Minibinder mutants against a Cys-tRNA(Pro)/Cys-tRNA(Cys) deacylase

A glutamate, the first of three in a row, sat where a helix gave way to a loop on the target, the Cys-tRNA(Pro)/Cys-tRNA(Cys) deacylase from Anaerolineae. An 88-residue helical minibinder was modelled against this surface. All structures and binding effects here were computed, and none were measured.

Target sequence: MAKKLNSMRLLEQHQVPYEAITYGEPDAFHDAQEVADIIGVPVSMVYKTLVVMPADNGKPCLALIAADRSLDLKRLAAVMGVKKAAMASHKEAEQQTGLKVGGISALALTHKNWAVYLDQPAVEEEHILVSAGQRGIQLRVPTTALIQIVKAKVADISTE

Starting binder: SLLKLKKGAGGGKSFKELIKEEMARIAKIIAVYPSVMPQMQAEIKKLEGDDSEEAKKQKKSYRRSMKSQRKRMKKLRKEFRELKKELQ

Each mutant was made from the baseline, the best design up to that point. Mutated positions are the binder's, and the residues they touched are the target's.

I29H and R72Y changed residues on helices 2 and 4 that both lay against the target's E124, with R72 forming a salt bridge. The pair rendered the binder far less potent in prediction. No reliable pose emerged, perhaps because tyrosine could not replace the arginine's charge.

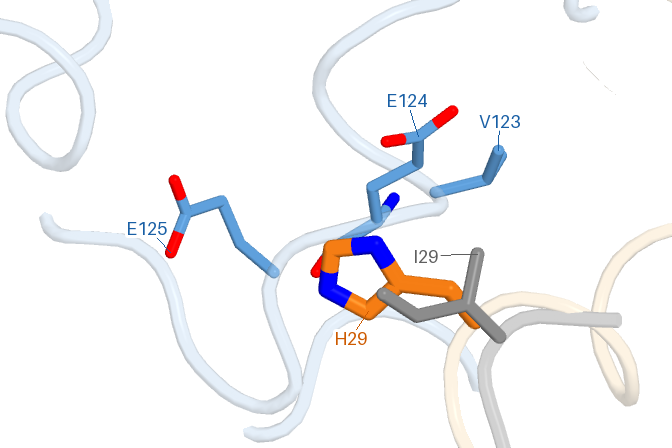
I29H laid onto the baseline pose near V123, E124 and E125, with the old side chain gray, the new one orange and target residues blue. In every panel, a dashed line is a polar contact in that particular model; a bond that most other predictions lack is treated as absent in the text.

I29L and R72H replaced the same partners of E124. The predicted effect was strongly unfavorable, and the binder's placement was uncertain. Leucine is a mild change, so suspicion fell on histidine, which is shorter than arginine and mostly neutral.

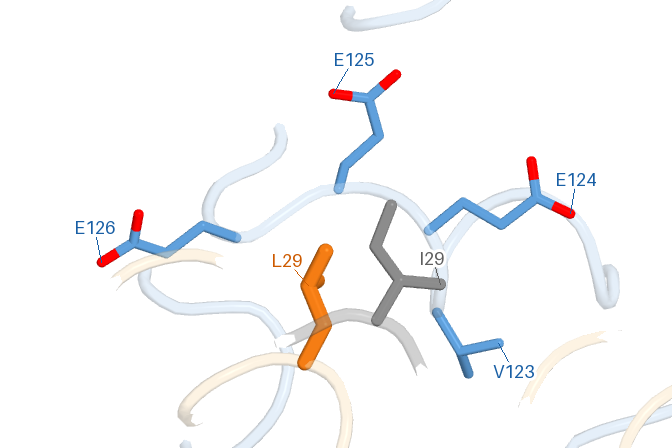
I29L beside target residues V123 to E126.

Y33H altered a helix 2 tyrosine that rested on Q120, V123 and E124 and hydrogen-bonded to E124, while S65L removed a helix 4 hydrogen bond to the D156 backbone. Together they seemed to diminish predicted affinity sharply. The complex was not modelled with confidence; histidine covers less surface, and leucine cannot make the serine's bond.

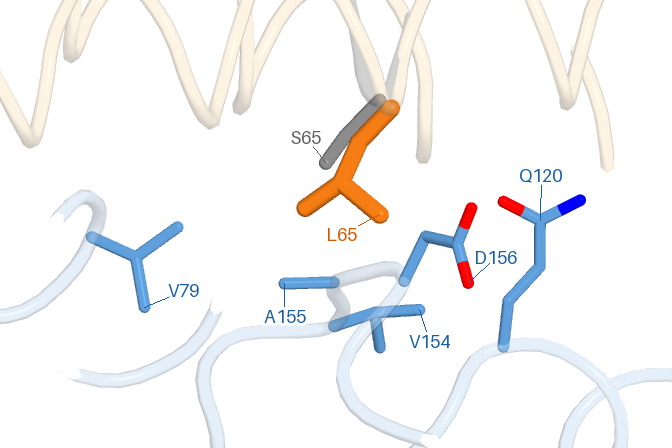
S65L laid onto the baseline pose near Q120 and D156.

Q69Y and R72Y put rings on helix 4, where Q69 had touched Q120 and R72 had paired with E124. The model suggested a binder much less potent than the baseline. It found no dependable pose, and the lost salt bridge was again a plausible cause.

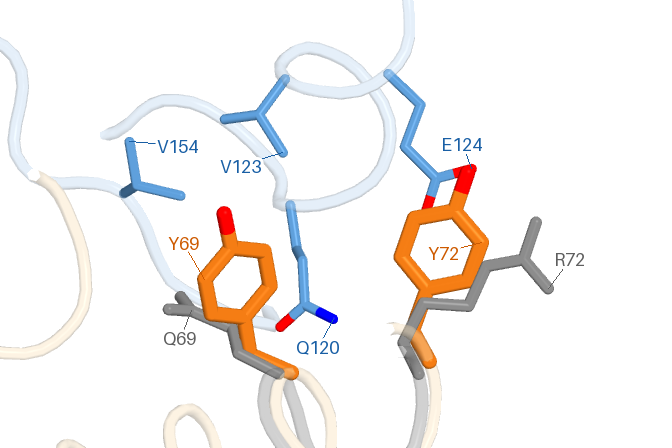
Q69Y and R72Y laid onto the baseline pose near Q120 and E124.

S65A and R72Y removed the hydroxyl bonded to D156 and the charge paired with E124. Placed in the baseline, they shifted predicted binding very unfavorably. The pose was unresolved, as in every mutant lacking R72, although that residue was never changed alone.

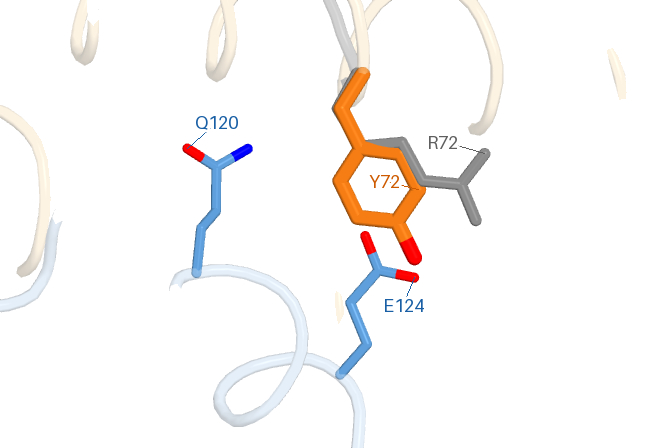
R72Y laid onto the baseline pose near Q120 and E124.

Y33H, at the tyrosine over Q120, V123 and E124, was next paired with E54A, which trimmed a helix 4 residue lying on G81, V82 and K83. This variant was predicted to bind far worse. It had no trustworthy pose, possibly because both side chains shrank at separate parts of the interface.

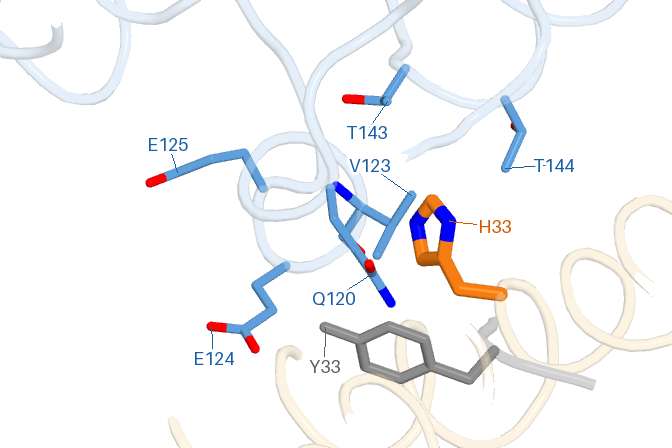
Y33H with nearby target residues including Q120, V123 and E124.

E43M replaced a helix 3 glutamate salt-bridged to K153, and K57L a helix 4 lysine that grazed A78. They rendered the binder much less potent in the model. M43 found no lasting contact and L57 still only brushed A78, which pointed to the lost charge pair.

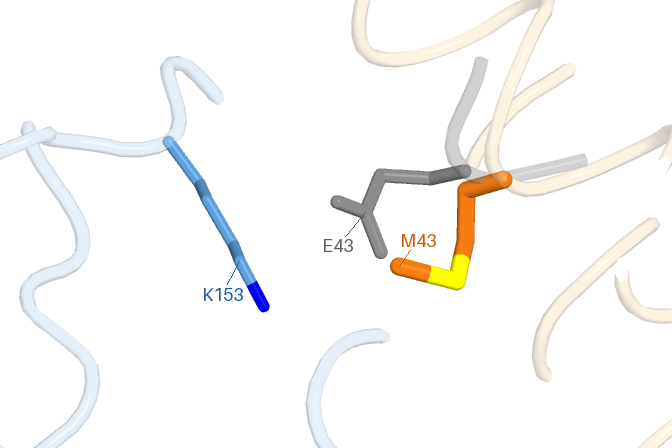
E43M near the target's K153.

K57Y changed that lysine near A78, and Q58H a neighbor that bonded to the V79 backbone and lay on V79 and G81. The computed effect was unfavorable. Y57 settled on A78, while H58 bonded to the A78 backbone and touched G81 and V82, which E54 no longer reached. The rings may have displaced better contacts than they made.

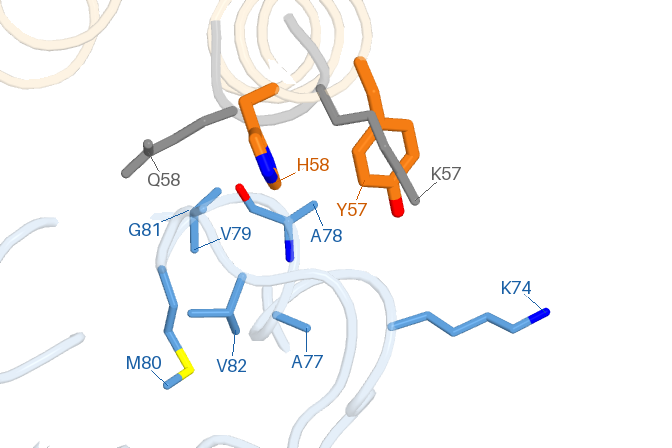
Q58H and K57Y beside A78, V79, G81 and V82.

I29R changed the isoleucine against E124, and S61Y a small helix 4 residue resting on A78 and V79. They seemed to diminish modelled affinity greatly. R29 touched E124 without a salt bridge, and Y61 reached R75, V79 and the D156 backbone. Binder S65 gained a bond to Q120, but Q39 left K153 and Q58 left G81, suggesting that the added bulk shifted the fit.

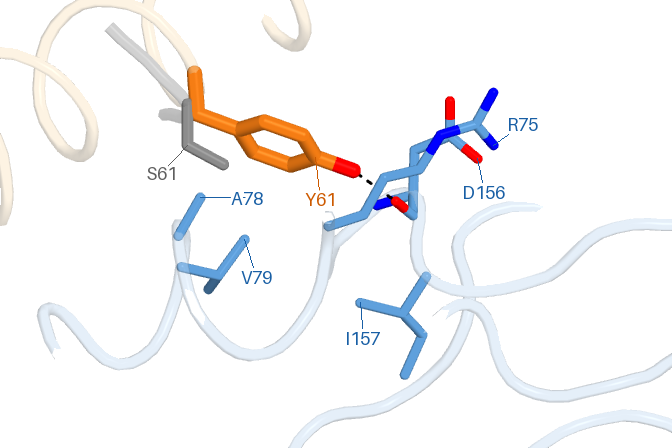
S61Y among R75, A78, V79 and D156.

S65H and Q69Y enlarged the residues that had met the D156 backbone and Q120. The prediction indicated far lower potency than the baseline. No convincing pose remained. Position 65 may have needed serine's small hydroxyl, since larger and smaller replacements alike appeared only in poorly rated pairs.

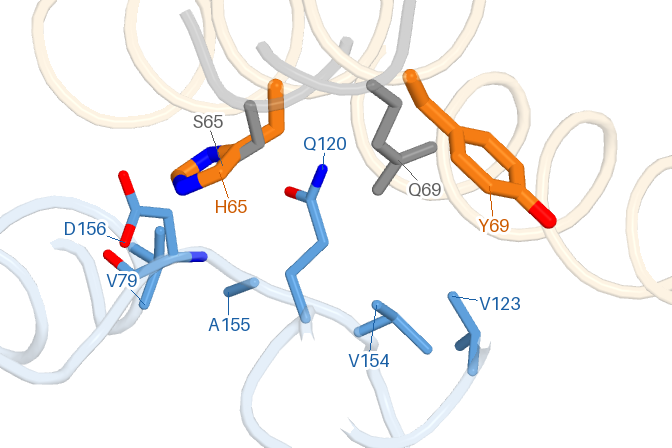
S65H and Q69Y near Q120, V154 and D156.

V32E put a charge on helix 2 where valine had touched V123 and T144, and S68F replaced a helix 4 serine bonded to Q120. In the baseline, they moved predicted binding steeply downward. The binder could not be placed reliably; a carboxylate against valine or a crowding ring could each explain this.

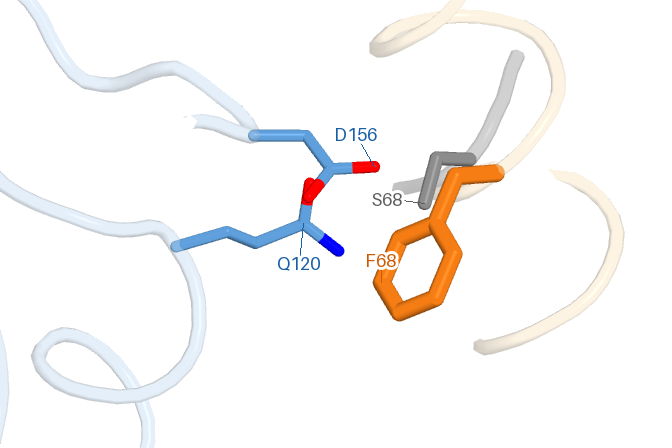
S68F laid onto the baseline pose near Q120 and D156.

K28R changed a helix 2 lysine that hardly reached E126, and S61A the serine on A78 and V79. This variant was predicted to bind better and became the baseline. R28 lay against E126 and formed a salt bridge, while A61 kept the serine's partners. Binder R64 gained contact with R75, and E54 left G81 and V82. Arginine's reach and alanine's fit to a nonpolar patch may both have helped.

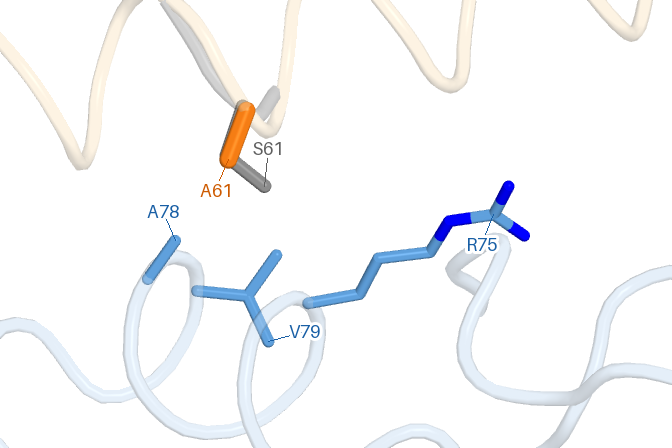
S61A beside R75, A78 and V79.

Y33W enlarged the ring over Q120, V123 and E124, and S68G removed the serine bonded to Q120. They left the binder about as potent in prediction, and were not kept. W33 touched only V123, which binder V36 now also met, and G68 had no steady partner. The lost hydrogen bonds were apparently dispensable or offset by nonpolar packing.

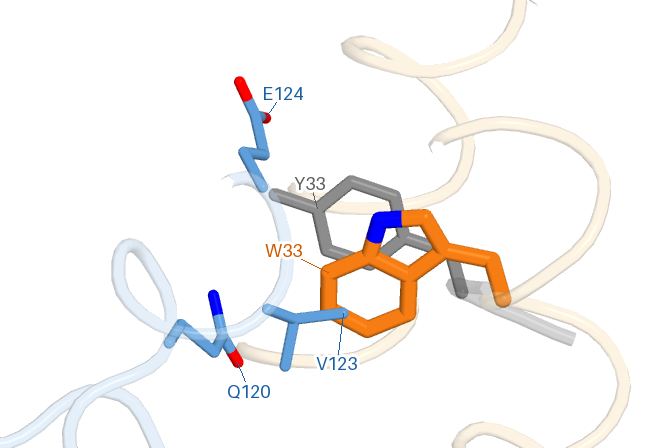
Y33W beside Q120, V123 and E124.

Y62M replaced a helix 4 ring resting on V79, and R64K an arginine that formed a salt bridge with D156 and lay against the like-charged R75. The modelled effect was highly unfavorable. M62 only skimmed V79 and K64 held no contact, so keeping the charge was evidently not enough in this pair.

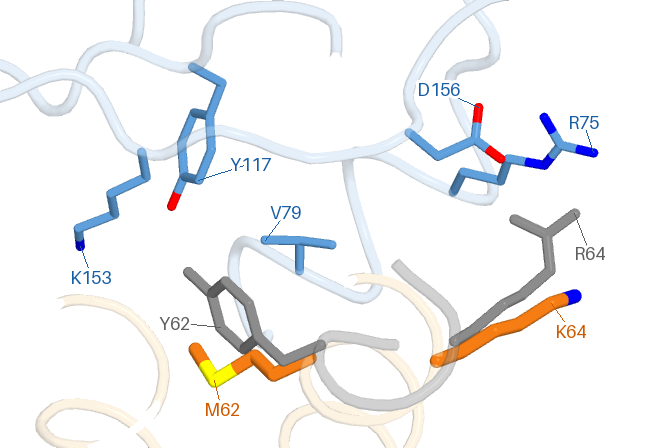
Y62M and R64K near R75, V79 and D156.

Q39N shortened a loop residue that bonded to the A152 backbone and touched K153, while M40Y changed a helix 3 residue at the fringe of V154. They seemed to enhance predicted affinity and were carried forward. N39 had no stable contact, but Y40 hydrogen-bonded to the V154 backbone. Binder Y33 moved its bond from E124 to Q120, V36 moved from V154 to V123, and M37 met Q120. The gain may have come from this wider resettling.

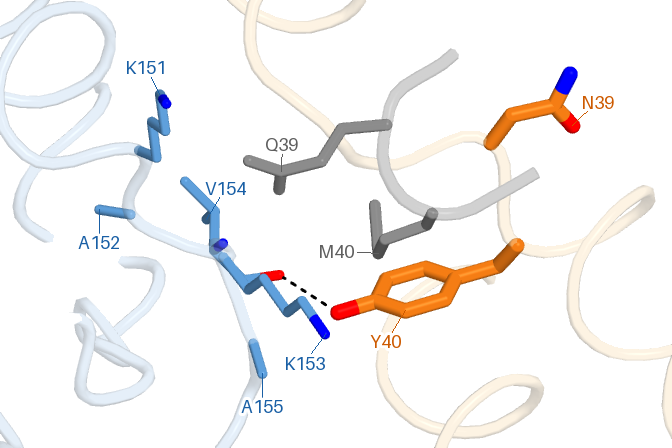
Q39N and M40Y along target residues K151 to A155.

The best design carried K28R, Q39N, M40Y and S61A. It had a confidently modelled interface and was predicted to bind far better than the start.

Final binder: SLLKLKKGAGGGKSFKELIKEEMARIARIIAVYPSVMPNYQAEIKKLEGDDSEEAKKQKKAYRRSMKSQRKRMKKLRKEFRELKKELQ

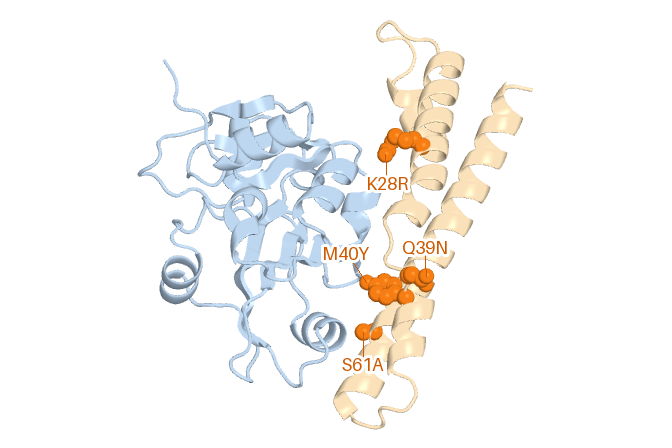
The final complex, with the target pale blue, the binder pale orange and the mutated side chains as orange spheres.

The predictions favored arginines facing the target's acidic residues: R72 at E124, R64 at D156, and R28, which finally lay on E126 and bonded to the E124 backbone. The target's V123 suited a large aromatic at binder position 33 with V36 alongside, and its A78 and V79 suited a small A61 flanked by Q58 and Y62. Exposed target backbone took hydrogen bonds from Y40 at V154, Q58 at V79 and S65 at D156.

They disfavored replacing R72 or R64, neutralizing E43, putting histidine at 33 or a charge at 29 or 32, and adding rings at 58, 61, 65, 68 or 69. All mutations came in pairs, so each single-position preference remained an inference.